Target, a DUF6378 domain-containing protein: MNDREKCLREACEIVNGARNQAYGNVEDNFDRIASLWSIYLDTAVTPIDVAMMMVLLKAARVSTGGVSHYDNYVDVAGYAACAYEITKEWNGESDESNRENLVRAN

Starting minibinder, 80 residues: NMMDEMFDAADEFLKEIRKAKSKEEGEKALANFMSTLDEIMAEAEAEEEEEDESGLSFFASDTLELLKIWGSLVFRKYFN

Modelled complex:
């Protein structure tokens, strides 16, 4: 298994763990953050925008001395996956009930 | 959970900043908000230090940073 695959597998484990543990529903939290930022900016900020803000925070941490901090890269992948899932829910893709959670039995 | 606590603090800050009659009251509202966020995060970090697991802290840390930036910008919007 190469390092790219290892990074993506770690992101998968963390995103699934974050959803099932102390974070609550990550998408709901992004929506709450978006609502607060919409107040400041006087324009609609979406949960997807919040996920991208999180990606940019990680990029900034890399640039300020975290180049070898592999968690920054894993987190970027995790936030991107969260954003993608939100887009599917917003598009009303009811196959979300049939997505099987693929390798997770529930 | 700690996320609910952080968002509750943000809601309280909004109530206080909207009612503030002076820049000094606004500054106190912001300081209280910042202190509350730090306390919530410190409590959560102490618990994770026992387990040496980093998964929880990455999302909580990033959320806290965004909320602090937001709070400062809201304050400046009301008193600038």
């Amino acid at each position: 298994m190469n390092d790219r695959e290892k990074c993506l597998r770690e992101a998968c484990e963390i995103v699934n763990g974050a959803r099932n543990q102390a974070y609550g529903n990550v998408e709901d939290n992004f929506d709450r953050i978006a609502s607060l930022w919409s107040i400041y900016l006087d324009t609609a900020v979406t949960p997807i925008d919040v996920a991208m803000m999180m990606v940019l925070l990680k990029a900034a941490r890399v640039s300020t001395g975290g180049v070898s901090h592999y968690d920054n890269y894993v987190d970027v992948a995790g936030y991107a996956a969260c954003a993608y899932e939100i887009t599917k829910e917003w598009n009303g893709e009811s196959d979300e009930s049939n997505r099987e959670n693929l390798v997770r039995a529930n | 959970n700690m996320m609910d606590e952080m968002f509750d603090a943000a809601d309280e800050f909004l109530k206080e900043i909207r009612k503030a009659k002076s820049k000094e009251e606004g500054e106190k509202a912001l300081a209280n908000f910042m202190s509350t966020l730090d306390e919530i995060m410190a409590e959560a970090e102490a618990e994770e230090e026992e387990e040496d697991e980093s998964g929880l802290s990455f999302f909580a840390s990033d959320t806290l940073e965004l909320l602090k930036i937001w709070g400062s910008l809201v304050f400046r919007k009301y008193f600038n």

The site was largely helical. It comprised a hydrophobic stretch of the target (I33, L36, W37, Y40, M53, M54, L57), the aromatic residues Y23 and Y79, and charged residues including R19, R32, D42, K58, R61, D71 and D75. The binder met it with helices 1 and 3. All structures were computed, and all binding changes reflect a model's assessment of each variant's interface rather than measurement.

In the first trial, the predicted effect of L73G was stronger binding. The binder's L73, in helix 3, had lain against target W37 and Y40, whereas glycine only grazed Y40. Binder W70 gained packing on Y40, while binder K77 lost it. Removing the side chain may have let the tryptophan settle against the tyrosine. L73G was carried forward.

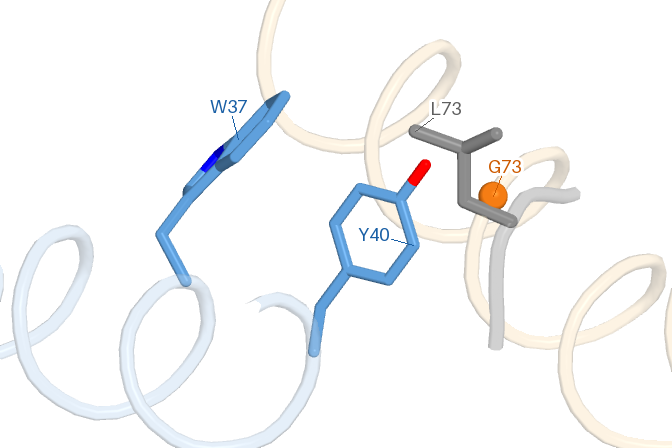
L73G, with the old side chain in gray, the new residue in orange and target W37 and Y40 in blue. These views use one predicted model apiece and draw its polar contacts as dashes; the discussion ignores those that don't recur across predictions.

The M2W+M3T+L66E+G73F variant was predicted to be a far worse binder than the running best. In helix 1, the binder's W2 and T3 lost the packing both methionines had made on target Y23. In helix 3, E66 hydrogen-bonded to target W37 but put a carboxylate where leucine had rested on target M53 and M54, and F73 refilled the space by target W37 and Y40. Burying a charge was plausibly costly, although no mutation was tested alone.

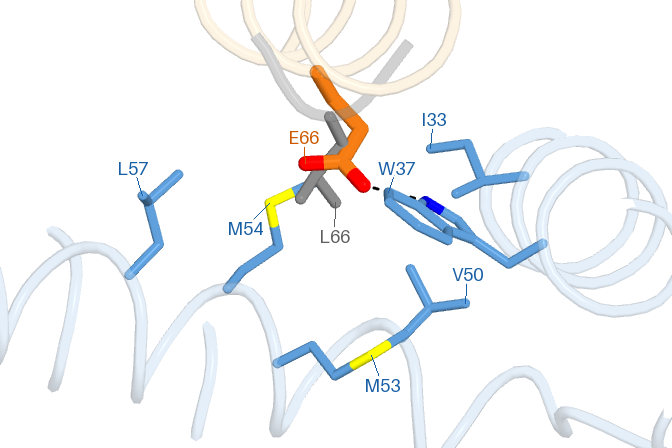
L66E among target I33, W37, M53 and M54.

With F59W, predicted engagement with the target remained about steady. In helix 3, tryptophan kept phenylalanine's contacts with target V26, N29 and Y79, exchanged target F30 for Y23, and hydrogen-bonded to target N20. Binder M3, however, lost its packing on target N29. Gains and losses may have balanced, and the mutation was not kept.

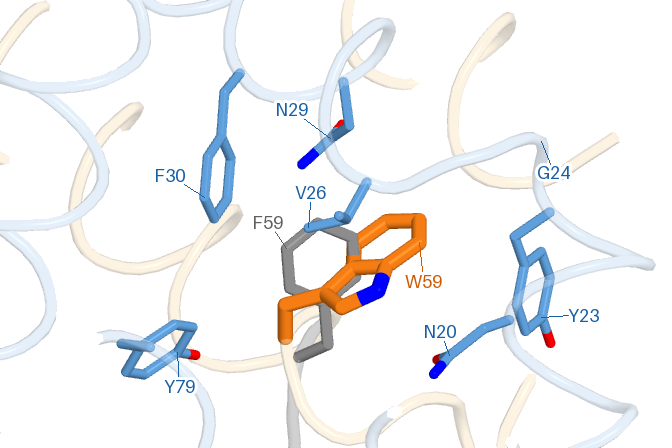
F59W near target N20, Y23, V26, N29 and Y79.

The W70Y variant's computed affinity decreased. Tyrosine still lay against target L36, W37 and Y40, but the hydrogen bond from helix 3 to the backbone of target L36 disappeared. The indole NH was probably placed to reach that carbonyl in a way that the tyrosine hydroxyl was not.

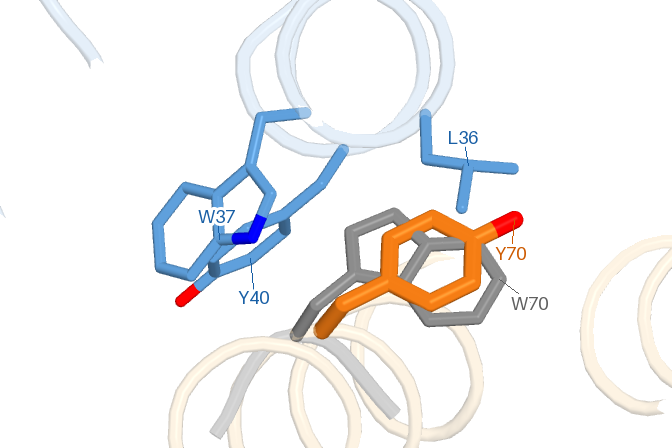
W70Y beside target L36, W37 and Y40.

For D4E+F7Q+R18I+D52W, the predicted strength of binding shrank. In helix 1, the binder's E4 failed to keep the aspartate's salt bridge to target R32, and Q7 gave up the ring's packing on target N29, R32, I33 and L36. Binder I18 and W52 found no lasting partners, but their predecessors had made only glancing contacts, so the first pair of mutations seemed the likelier cause.

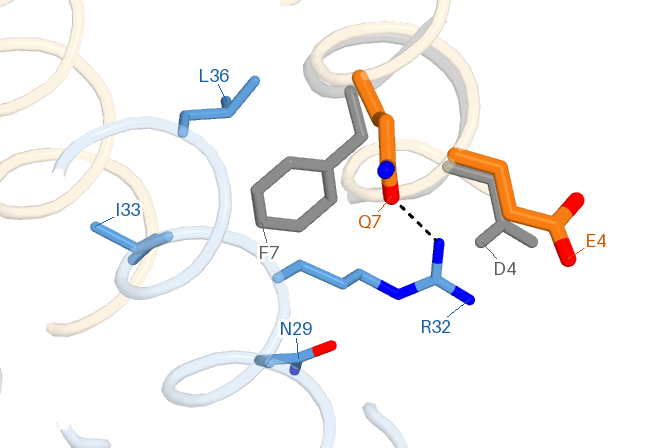
F7Q and D4E facing target N29, R32, I33 and L36.

The D4L+F7L+D62N+L66V variant was expected to bind far less tightly than the running best. It could not be placed reliably on the target, so its contacts were unknown. The mutations removed the charges with which binder D4 had paired with target R32, and binder D62 with target K58 and R61. They also shortened the hydrophobic side chains at binder positions 7 and 66. Any of these could have contributed.

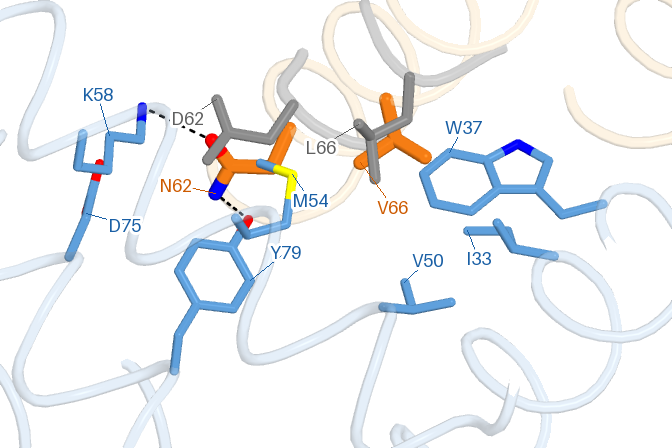
D62N and L66V with target I33, W37, M54, K58 and Y79.

The predicted effect of D62R was much weaker binding, again without a dependable model of the complex. The binder's D62, in helix 3, had formed salt bridges with target K58 and R61 and a hydrogen bond with target Y79, despite the like charge of target D75 nearby. Arginine presumably brought repulsion and excess bulk to a spot suited to a small acid.

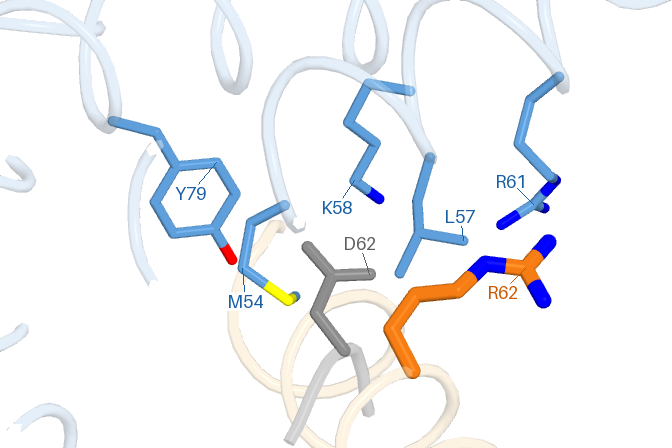
D62R near target K58, R61 and Y79.

The D4L+R18Y+L56Q+T63D variant was modelled as a far poorer binder than the running best. Binder L4 lost the salt bridge to target R32, and binder Y18 made no stable contact. In helix 3, Q56 stayed against target Y23, while D63 hydrogen-bonded to Y23 but placed a charge beside target I33. Binder F7, F58 and F59 lost packing on target L36, Y79 and V26, respectively, suggesting a broad loosening that could not be assigned to one mutation.

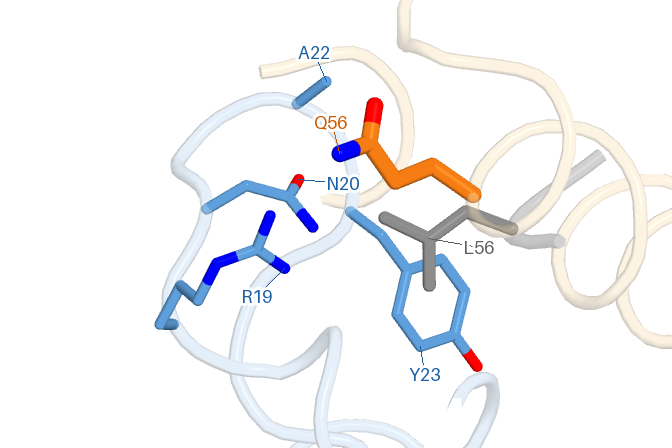
L56Q beside target R19, N20, A22 and Y23.

With K77R, predicted engagement with the target faded. The binder's K77, in helix 3, had hydrogen-bonded to the backbone of target I39 and Y40 and paired with target D42. Arginine kept the bond to Y40 and packed against that residue, but lost the other interactions. Positive charge alone seemed insufficient, perhaps because lysine's compact ammonium group fitted better among these acceptors.

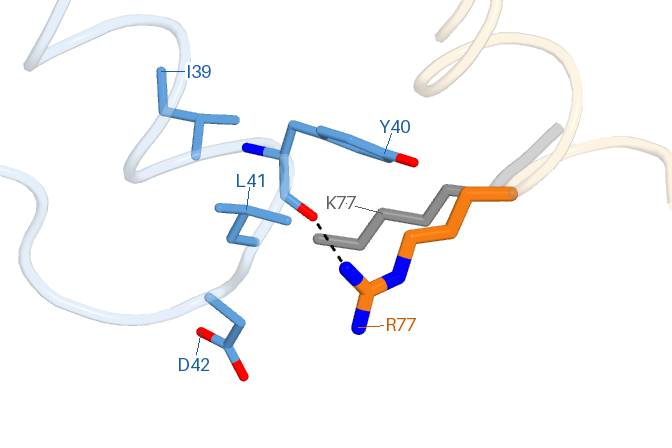
K77R with target I39, Y40 and D42.

The computed affinity of F7D+D52L+F59Y+D62E decreased sharply, and no trustworthy binding arrangement emerged. On the binder, F7D put a charge where a ring had covered target I33 and L36, D52L removed an acid near target R19, and F59Y added a hydroxyl near target V26 and F30. D62E kept the charge facing target K58 and R61 but lengthened the side chain. Their separate effects were unresolved, so glutamate itself was not shown to be unsuitable.

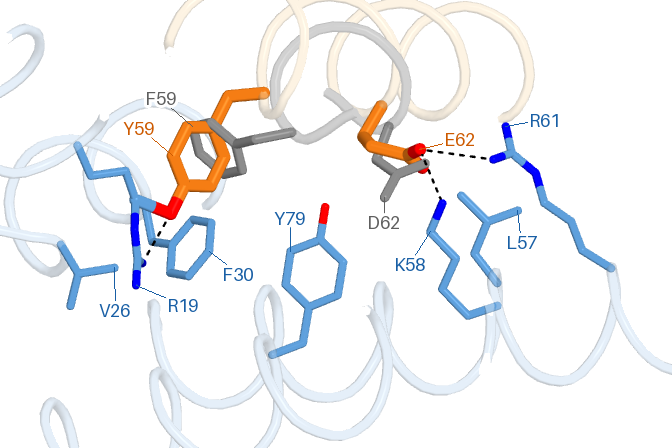
D62E and F59Y among target V26, F30, K58, R61 and Y79.

For W70L, the modelled strength of binding shrank greatly. Leucine still touched target L36, W37 and Y40 but could not hydrogen-bond to the L36 backbone, and binder K77 lost its bond to the backbone of target I39. The milder penalty for tyrosine suggested that a broad aromatic surface mattered here in addition to the hydrogen bond.

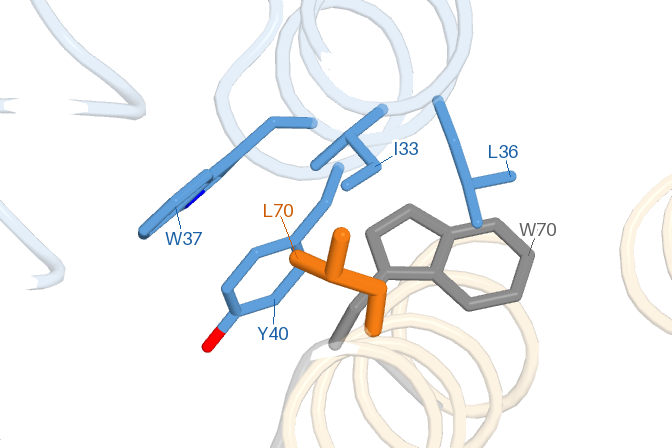
W70L against target L36, W37 and Y40.

The M2P+S54R+G55A+F59W variant was expected to bind more tightly than the running best. Where serine had only brushed target R19, the binder's R54 in helix 3 formed salt bridges with target D71 and D75. Binder P2 retained packing on target Y23, A55 made only light contacts, and W59 hydrogen-bonded to target N20 and reached target C82. Binder E49 and D52 engaged target R19, and the backbone of binder L56 bonded to target Y23, although binder F7 left target L36. As F59W alone had been about neutral, the gain probably needed the other mutations, with the new salt bridges a plausible but unisolated cause. All four were carried forward.

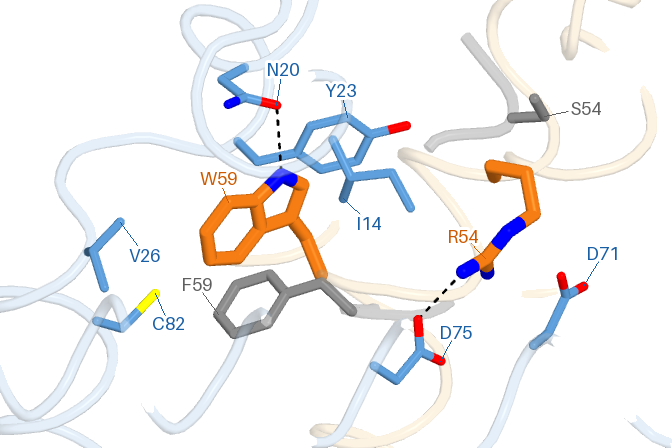
F59W and S54R with target N20, Y23, V26, D71, D75 and C82.

The predicted effect of L67A was weaker binding. The binder's L67, in helix 3, had only skimmed target L36, so the loss of that contact explained little. Farther away, binder E49 and D52 lost contacts with target R19, and binder L56 lost its bond to target Y23, while binder F7 regained target L36. The leucine may have helped hold the binder's helices in position.

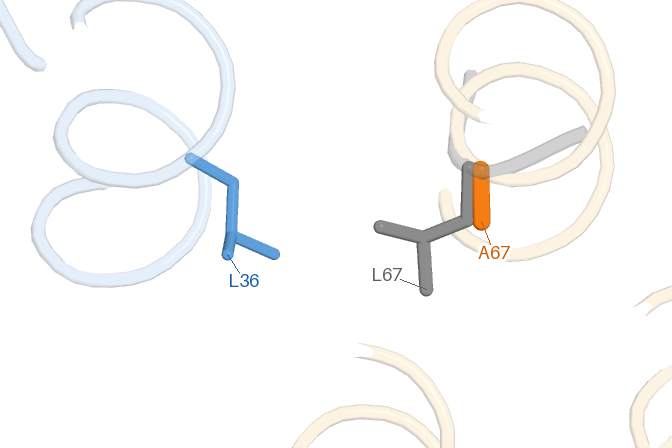
L67A next to target L36.

The A55F+F58N+L66I+G73M variant was predicted to be a much worse binder than the running best. In helix 3, F58 had nestled among target I14, V15, D75, G78 and Y79, whereas asparagine made only marginal contacts. Binder F55 reached target I14 and R19, but the salt bridges from binder E49 and D52 to R19 disappeared. Binder I66 kept its hold on target M53 and M54, and M73 touched target W37 and Y40. Loss of the ring at position 58 was a plausible cause, though not a proven one.

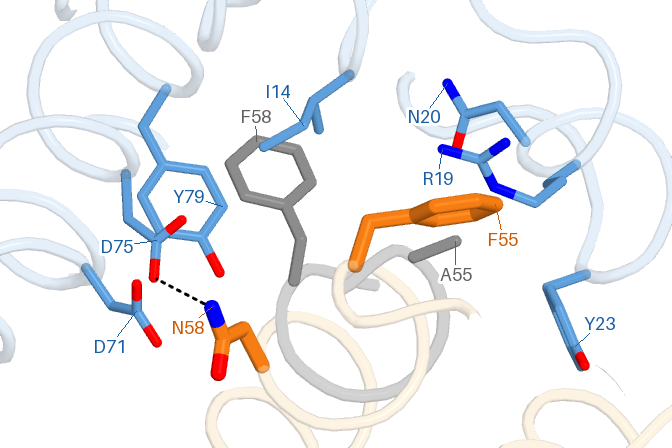
F58N and A55F near target I14, R19, D75 and Y79.

With D4W+A10V+W70L+G73V, predicted engagement with the target faded markedly. Binder W4 lost the salt bridge to target R32, while binder V10 still met target L36 and binder V73 only grazed target Y40. Binder L70 retained packing on target W37 alone and lacked the backbone hydrogen bond. W70L had been very costly by itself, so it may have accounted for much of this decline.

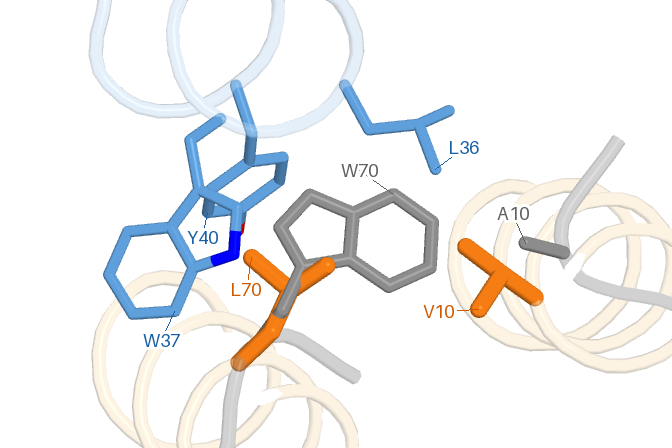
W70L and A10V with target L36, W37 and Y40.

The computed affinity of F7Y+E49D+R54F+E65Y decreased. The binder's Y7 gained hydrogen bonds to target N29 and packing on target L36. However, the shorter D49 in the binder's loop lost target R19, binder F54 lost the salt bridges to target D71 and D75, and binder Y65 lost the one to target R61. These lost charge pairs probably outweighed any benefit from the hydroxyl at position 7.

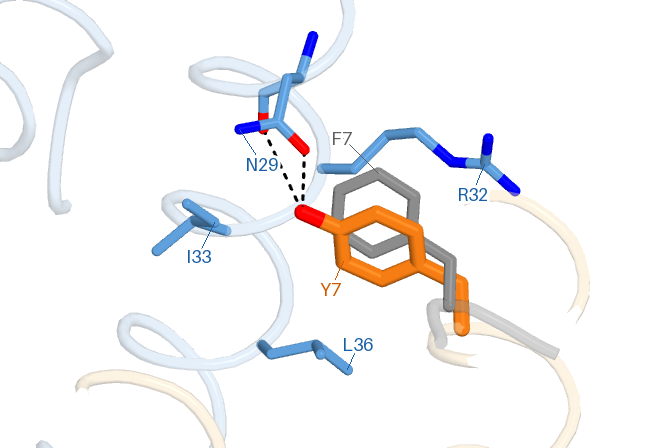
F7Y facing target N29, R32, I33 and L36.

The best design overall carried M2P+S54R+G55A+F59W+L73G. It had a confidently modelled interface and was predicted to bind far better than the starting design.

Final sequence: NPMDEMFDAADEFLKEIRKAKSKEEGEKALANFMSTLDEIMAEAEAEEEEEDERALSFWASDTLELLKIWGSGVFRKYFN

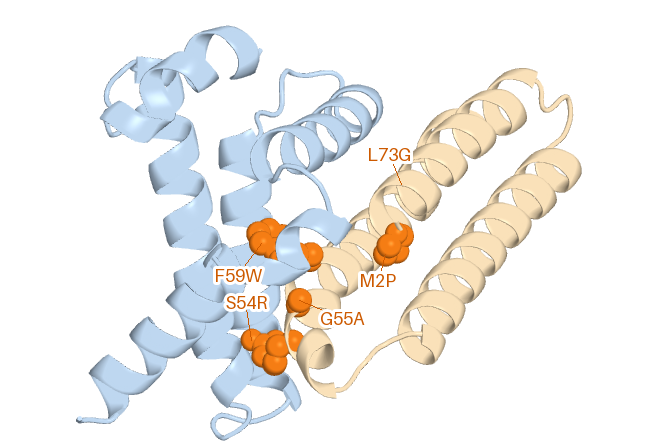
The final complex, with the target in pale blue, the binder in pale orange and side chains that differ from the start as orange spheres.

Overall, the predictions favored an interface carried mainly by binder helix 3. Single mutations supported aspartate at binder position 62 facing target K58, R61 and Y79, tryptophan at 70 against target L36, W37 and Y40, and lysine at 77 near target D42. They also favored leucine over alanine at 67 and glycine over leucine at 73, while 59 accepted phenylalanine or tryptophan.

Combined mutations pointed less firmly to aromatic rings at binder positions 7 and 58, a hydrophobic side chain at 66, arginine at 54 for target D71 and D75, and acids at 4, 49, 52 and 65 for target R32, R19 and R61. The predictions disfavored reversing the charge at 62, shrinking the ring at 70 and substituting arginine at 77. More tentatively, they argued against placing charges on the target's hydrophobic stretch or trading salt bridges for bulk.